Binding a minibinder to a Falkowbacteria deaminase domain

The target is a CMP/dCMP-type deaminase domain-containing protein from Candidatus Falkowbacteria: MPKQKDDLPQYPHLPIDRKFNFVELYDQWMTEARKASEDRVVCSWWPTGAVLVKDNKIIGRGSNGGRFVPLCPRYLNNCPTGTGYEYCTAECQQTSHAEVSAINDAIALGNSPENADLYLFGHWWACESCWEHIIKHKVKNVFLVRNAHKIFTREKRVQLMEEIKNRLEKKELLRPMDIYWDVK

The starting design is a 90-residue minibinder: QKFDKNDPAALLKYIKDRLTAALKDIIEVVSPESKKKFQDFLDKLQNIKTKDDLHELIDEMKKFLNSLSADERFLAMNYFIYHFYKQDKQ

Predicted structure:
């Protein structure tokens, strides 16, 4: 699909025989992953959602939920990307990230994750334990938004909040997807 | 940062101040029905003096947030994120 070399980041973790695949922001399944992050209260610092798709239907949905902690302790302690997740367990009581949550949801519903495609919205990489879970359950592909590493940044989140505030003051309907969009 | 994050009283005050600012914005943009409930949270927040009581109030807010429409929940959560993360640059 990609006909040109993407400007890919160095991922904090990526298994040797695995890669990320990319879809556009408004891809139908990526839209469902975004909705999974909006269906309930999720992580305040880095809202994420995921769906597991097999045979052209969603077989599981997940998000990075847990205790609502408005001030993320990773943020407060300036944890570098890929570090400080012990705070998520201890303070936020998160039992799983969005990708693991979606896989576990599929299993709980009686669906096999094997050969399914995982769509992850709100983040640009998956941690080592999430990849271990993905591989263990033989998930086929993992999809991110194209240029996710440029979209899901702290600066873009600040811009998002200011744009949301401005549009809401004008009483405009706001769709979140219109804001997480292009990185130029 | 403008507070000592290792001082429990300072951290509590910081969190209360950010929640207060967020709730004030949220109240202005939600339905009248939701506004009343968010106002109740804002009023209760002013009387919180301990970390445990704050956590209990936040847990109640989570339940209410989960009962909202996706649109109103999206608005509220993004105001919380905005006020907690918007400015701490240097």
């Amino acid at each position: 699909m990609p006909k040109q070399k993407d400007d890919l980041p160095q991922y904090p973790h990526l298994p040797i025989d695995r890669k990320f695949n990319f879809v556009e922001l408004y891809d139908q399944w990526m839209t469902e992953a975004r909705k999974a992050s909006e269906d309930r209260v999720v992580c305040s610092w880095w809202p994420t959602g995921a769906v597991l798709v097999k045979d052209n239907k969603i077989i599981g949905r997940g998000s990075n939920g847990g205790r609502f902690v408005p001030l993320c302790p990773r943020y407060l302690n300036n944890c570098p990307t890929g570090t400080g997740y012990e705070y998520c367990t201890a303070e936020c009581q998160q039992t799983s990230h969005a990708e693991v949550s979606a896989i576990n949801d599929a299993i709980a519903l009686g669906n096999s994750p094997e050969n399914a495609d995982l769509y992850l919205f709100g983040h640009w990489w998956a941690c080592e334990s999430c990849w271990e879970h993905i591989i263990k359950h033989k998930v086929k592909n993992v999809f991110l938004v194209r240029n996710a590493h440029k979209i899901f940044t702290r600066e873009k989140r600040v811009q998002l909040m200011e744009e949301i505030k401005n549009r809401l003051e004008k009483k405009e309907l706001l769709r979140p997807m219109d804001i997480y969009w292009d990185v130029k | 940062q403008k507070f000592d994050k290792n001082d429990p009283a300072a951290l509590l005050k910081y969190i209360k101040d950010r929640l207060t600012a967020a709730l004030k914005d949220i109240i202005e943009v939600v339905s009248p029905e939701s506004k009343k409930k968010f106002q109740d949270f804002l009023d209760k927040l002013q009387n919180i003096k301990t970390k445990d009581d704050l956590h209990e109030l936040i847990d109640e807010m989570k339940k209410f947030l989960n009962s909202l429409s996706a649109d109103e929940r999206f608005l509220a959560m993004n105001y919380f994120i905005y006020h907690f993360y918007k400015q701490d640059k240097q």

The site combines target loops around V41 and G66 to C72 with short neighbouring helices and a helical face carrying I164, K165 and L168. Binder helix 3 lies against target V41, R67, F68 and P70, while helix 4 spans the loops and the helical face. Helix 1 and the N-terminal loop reach target P70, L71 and L76.

All structures and effects on binding described here are computed, not measured. Each step is compared with the working design, the best one so far.

1. With D59L+F80A on the binder, predicted affinity decreases relative to the starting design. Binder D59 in helix 3 forms a salt bridge with target R67, and binder F80 in helix 4 rests on target F68. Leucine removes the charge and alanine the ring. Either loss could matter, but the variant cannot be placed reliably on the target. Both edits are dropped.

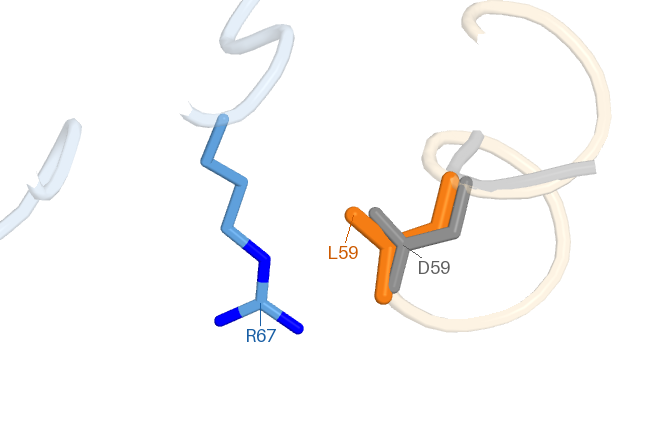
D59L beside target R67, overlaid on the earlier pose, with the old side chain gray, the new one orange and target residues blue. Dashes in these pictures mark polar contacts in a single prediction; a bond that most other predictions lack is treated as absent in the text.

2. Once F3L+K5D is introduced, the design is predicted to become a weaker binder. In its N-terminal loop, F3 only grazes target L76, whereas binder K5 lies against that residue and hydrogen-bonds to its backbone. A short, negative aspartate may be unable to stand in for lysine, though the new pose is too uncertain to show this. The working design is unchanged.

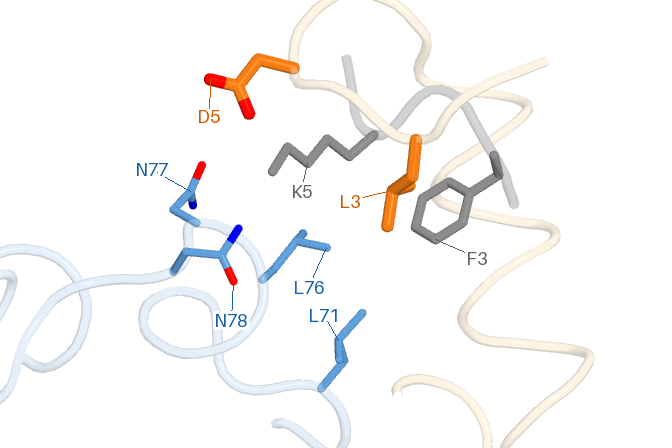
F3L+K5D overlaid on the earlier pose, near target L71, L76, N77 and N78.

3. Following D25E+D59W, the binder is expected to bind more weakly. Binder D25 in helix 1 has no consistent target contact, while tryptophan at 59 cannot keep the salt bridge to target R67. No dependable pose emerges. The loss of D59, shared with step 1, suggests that the charge pair is useful, although neither step isolates it. The edits are set aside.

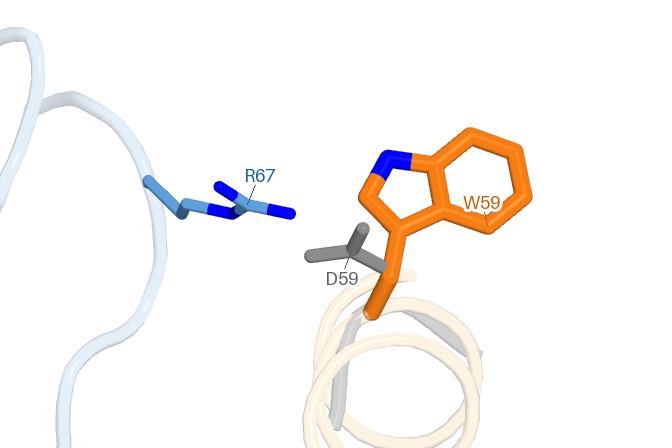
D59W overlaid on the earlier pose, beside target R67.

4. Per the model, binding after I58A moves upward. Binder I58 in helix 3 touches target F68 and P70. Alanine keeps only the F68 contact, but binder M61 now reaches that ring too. Trimming a branched side chain plausibly lets the helix settle more comfortably against the loop. I58A enters the working design.

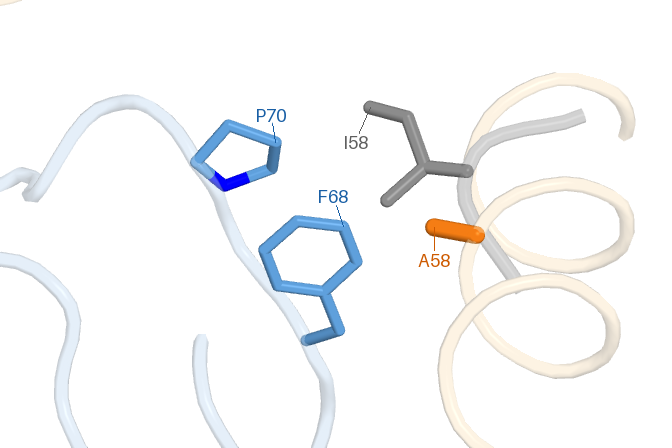
I58A beside target F68 and P70.

5. For L65N+F84N, the model gives greatly impaired binding. Binder L65 in helix 3 covers target V41 and F68, and binder F84 in helix 4 covers target P70 and L71. Asparagine's polar amide is costly to bury against such nonpolar surfaces, a likely reason for the loss. The variant has no reliable pose, and the two effects cannot be separated. Neither edit is kept.

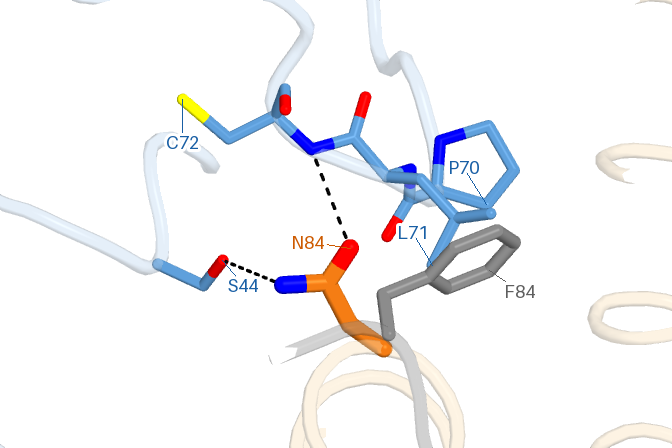
F84N near target S44, P70, L71 and C72.

6. With Y85M+K86D, predicted affinity falls far below that of the working design. Binder Y85 in helix 4 nestles among target W45, L71, C72, Y75 and M161, hydrogen-bonding to the backbone of P70 and C72. Methionine has neither its ring nor its hydroxyl. In the following binder loop, K86D might relieve repulsion from target K165, but any such benefit is evidently outweighed. The new pose is uncertain, and both edits are discarded.

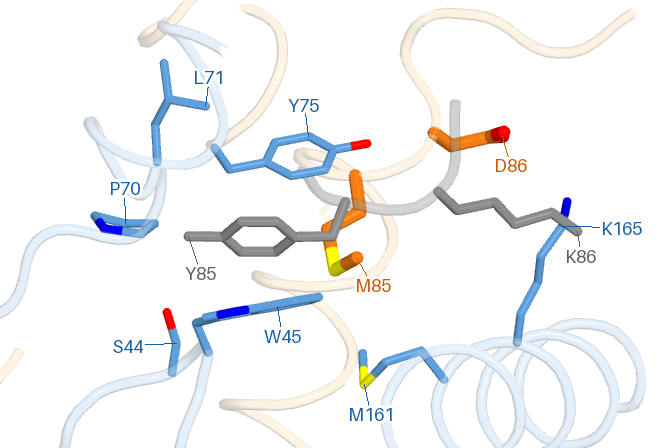
Y85M+K86D among target S44, W45, P70, L71, Y75, M161 and K165.

7. Once H55Q+K62Q is introduced, the design becomes a tighter binder in the model. Both positions lie in helix 3. Binder Q55 retains histidine's contact with target R67 and adds a hydrogen bond to the F68 backbone. Binder Q62 keeps lysine's packing against target V41 and F68 and its bond to the G66 backbone, adding contact with R67 and a bond to the F68 backbone.

Glutamine can both donate and accept hydrogen bonds, which suits an exposed loop backbone. These gains appear to outweigh losing the salt bridge from binder K51 to target E91 and the contacts of binder M61 and L65 with target F68. The edits are carried forward as a pair.

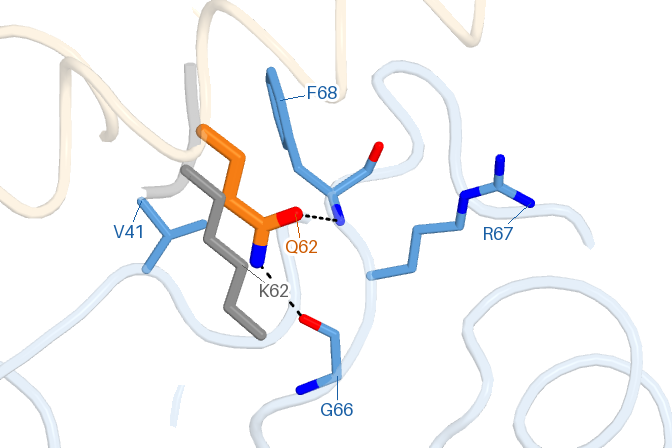
K62Q beside target V41, G66, R67 and F68.

8. Following L19K+Q55N, the binder is predicted to bind much more weakly. Binder L19 in helix 1 leans on target P70, whereas lysine finds no lasting partner. The shorter amide of binder N55 bonds to target R67 instead of the F68 backbone. The pose shifts as well: binder D25 pairs with target K171, while binder K5 and L11 leave target L76. Lost nonpolar cover and shorter reach may both contribute. The working design stands.

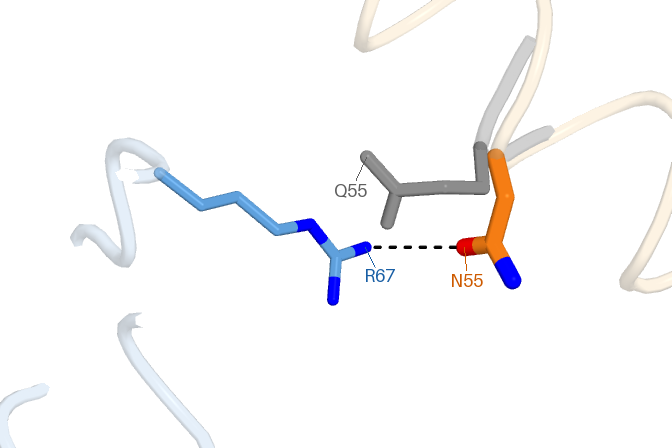
Q55N beside target R67, with the old binder overlaid on the new pose.

9. Modelled binding after L11I+Q62R moves downward. In helix 1, binder I11 touches target L76 just as leucine does. Binder R62 preserves glutamine's packing and its bond to the target G66 backbone, but loses the bond to F68. Arginine's side chain donates hydrogen bonds without accepting them, which may explain the loss, though L11I could also play a part. Neither edit is retained.

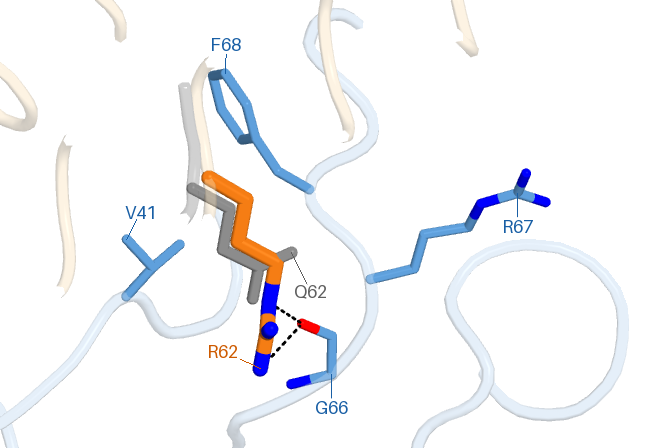
Q62R beside target V41, G66, R67 and F68.

10. For F3L, the model gives essentially unaltered binding. Binder F3 by now rests against target L76, which leucine only brushes, and elsewhere binder D88 gains contact with target R154. The ring seems dispensable here. This points toward K5D as the trouble in step 2, although the surrounding design has since changed. The working design keeps F3.

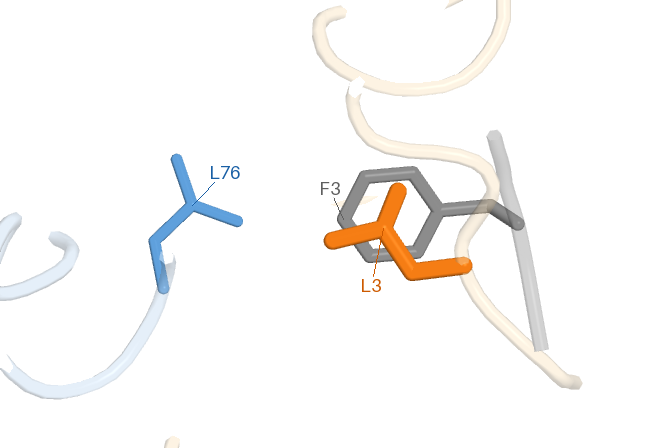
F3L beside target L76.

11. With R73I on the binder, predicted affinity drops sharply. Binder R73 in helix 4 hydrogen-bonds to the backbone of target E38 and D39 and lies along D39 and R40. Isoleucine has neither the reach nor the side-chain donors for this, and the variant finds no convincing pose. As a lone edit, it marks R73 as a probable anchor. Arginine stays.

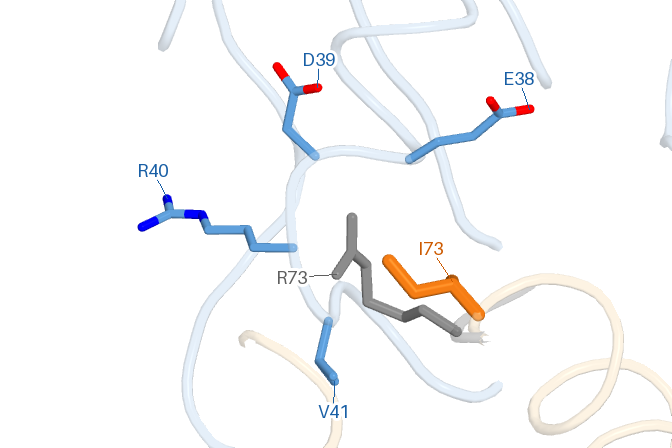
R73I overlaid on the earlier pose, near target E38, D39, R40 and V41.

12. Once Y82H+F84Y is introduced, the design is expected to be a far weaker binder. In helix 4, binder Y82 lies across target M161, E162 and K165. Histidine gives up K165 but gains a hydrogen bond to E162. Binder Y84 keeps phenylalanine's contacts with target P70 and L71, while binder L19 loses target P70. The added hydroxyl may sit poorly in this nonpolar patch, but the modest contact changes do not explain so large a drop. Both edits are dropped.

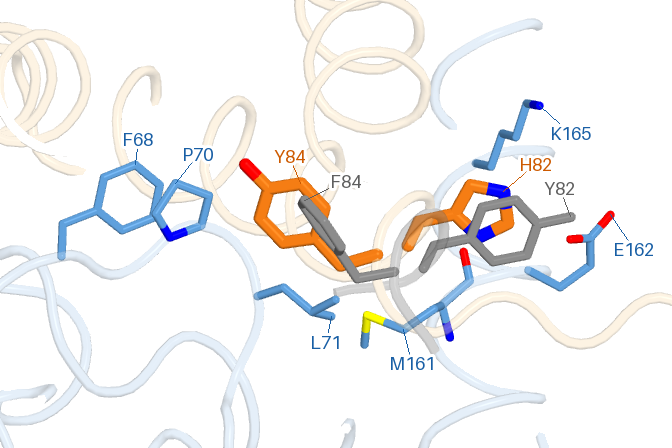
Y82H+F84Y near target F68, P70, L71, M161, E162 and K165.

13. Following L11V+I81M, the binder is predicted to bind more strongly. Binder V11 maintains the contact with target L76. In helix 4, binder I81 scarcely reaches target S44 and P47, whereas the longer, flexible methionine lies against target R157. Binder R73 also gains target V41 and binder K5 changes hydrogen-bond partners, although contacts with target I164 and L168 lapse. Better reach at 81 is a plausible cause, but it is not isolated. Both edits join the working design.

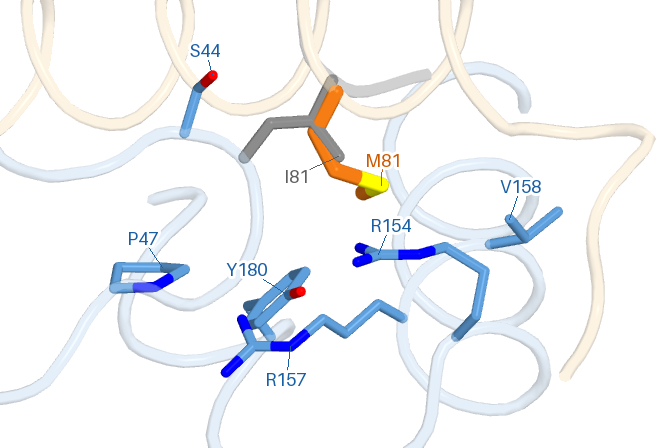
I81M among target S44, P47, R154, R157, V158 and Y180.

14. Per the model, binding after Y82H alone moves downward. Binder Y82 now spans target V158, M161, E162 and K165, of which histidine retains only M161. The larger ring apparently covers this helical face better. This edit therefore probably accounts for some of the loss in step 12. Tyrosine stays.

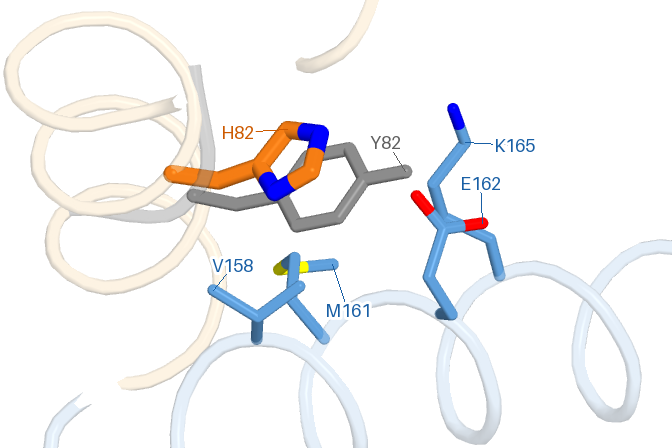
Y82H beside target V158, M161, E162 and K165.

15. For Q62L+K86F, the model gives severely impaired binding. Binder L62 still touches target V41 and F68, but loses R67 and the hydrogen bonds to the G66 and F68 backbone. Binder K86 rests on target V158, whereas phenylalanine merely skims target W45 and M161. As in step 9, the result fits a preference for an amide at 62, with the partner edit's share unknown. Neither edit is kept.

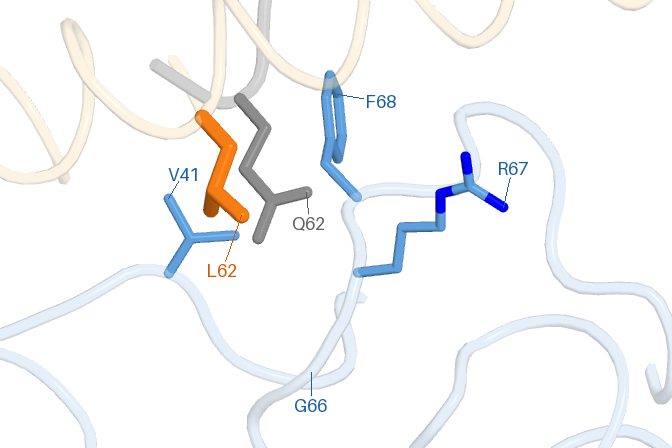
Q62L beside target V41, G66, R67 and F68.

16. With F74V+N78F, predicted affinity increases over the working design. In helix 4, replacing binder F74 with valine keeps target E38 and P176 but releases M177 and Y180. Binder N78 touches target M161 and hydrogen-bonds to Y180, whereas phenylalanine settles against target I164, K165, L168 and P176. Those nonpolar side chains and the lysine's hydrocarbon stem look well suited to an aromatic ring. Both edits are carried forward, despite lost contacts at binder K5 and V11.

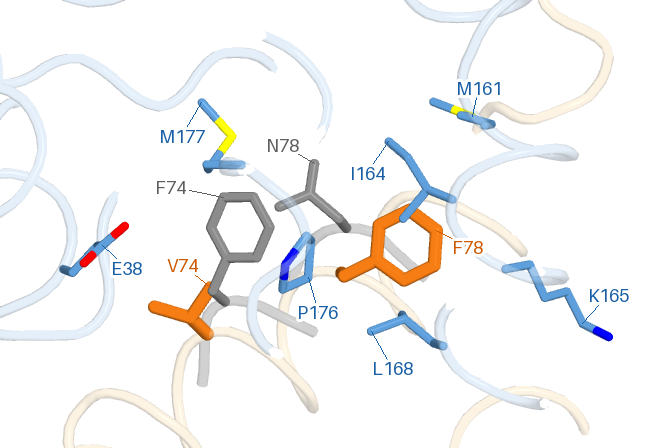
F74V+N78F among target E38, M161, I164, K165, L168, P176 and M177.

17. Once F78N is introduced, the design becomes a weaker binder in the model. This reversal leaves binder V74 in place and so isolates position 78. Asparagine makes only glancing contact with target M161 and I164, giving up the ring's packing against I164, K165, L168 and P176. The phenylalanine thus appears to contribute in its own right, while the effect of F74V alone stays uncertain. F78 is retained.

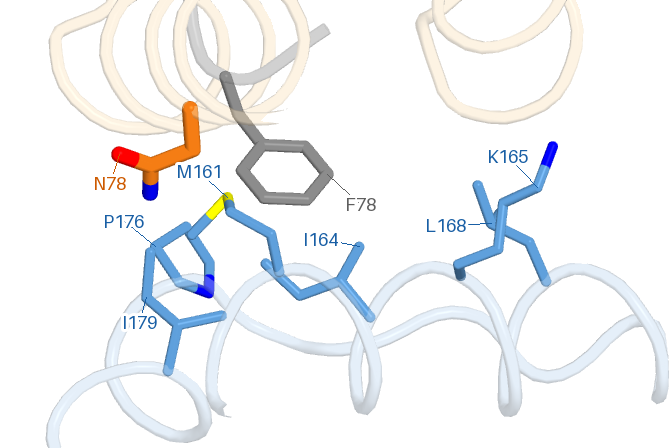
F78N among target M161, I164, K165, L168, P176 and I179.

The best design overall comes from step 16 and carries L11V+H55Q+I58A+K62Q+F74V+N78F+I81M. It is predicted to bind far better than the starting design, with a confidently modelled interface.

Its sequence is: QKFDKNDPAAVLKYIKDRLTAALKDIIEVVSPESKKKFQDFLDKLQNIKTKDDLQELADEMQKFLNSLSADERVLAMFYFMYHFYKQDKQ

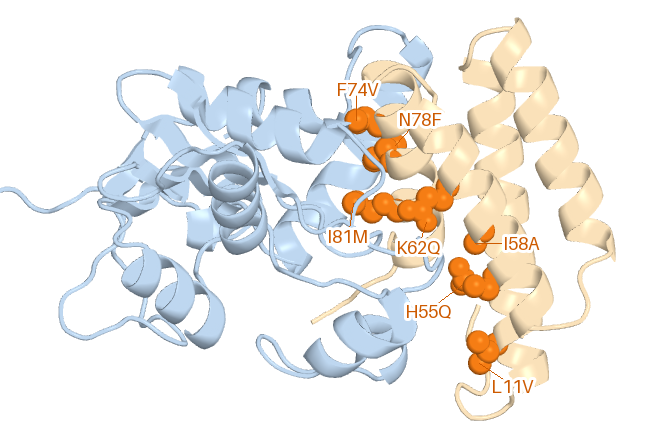
The final complex, with the target pale blue, the binder pale orange and side chains that differ from the start as orange spheres.

Against the target loop from G66 to P70, the predictions favor a close fit with hydrogen bonds to the backbone. On the binder, this means glutamines at 55 and 62, a small residue at 58 and, probably, aspartate at 59 opposite target R67. Binder R73 supplies a further backbone anchor at target E38 and D39. Around these polar contacts, the favored designs keep nonpolar binder L19, L65, F80 and F84 over target V41, F68, P70 and L71, with binder Y85 beside target W45 and Y75.

On the target's helical face, the predictions favor large rings, with phenylalanine at binder position 78 and tyrosine at 82, and possibly the reach of methionine at 81. They disfavor shrinking those rings, replacing R73 with a short hydrophobic residue, putting polar groups on the nonpolar patches, and exchanging the glutamines for side chains that lose their backbone bonds. The evidence is most direct at binder positions 58, 73, 78 and 82, where single edits change predicted binding. The other preferences are inferred from paired edits.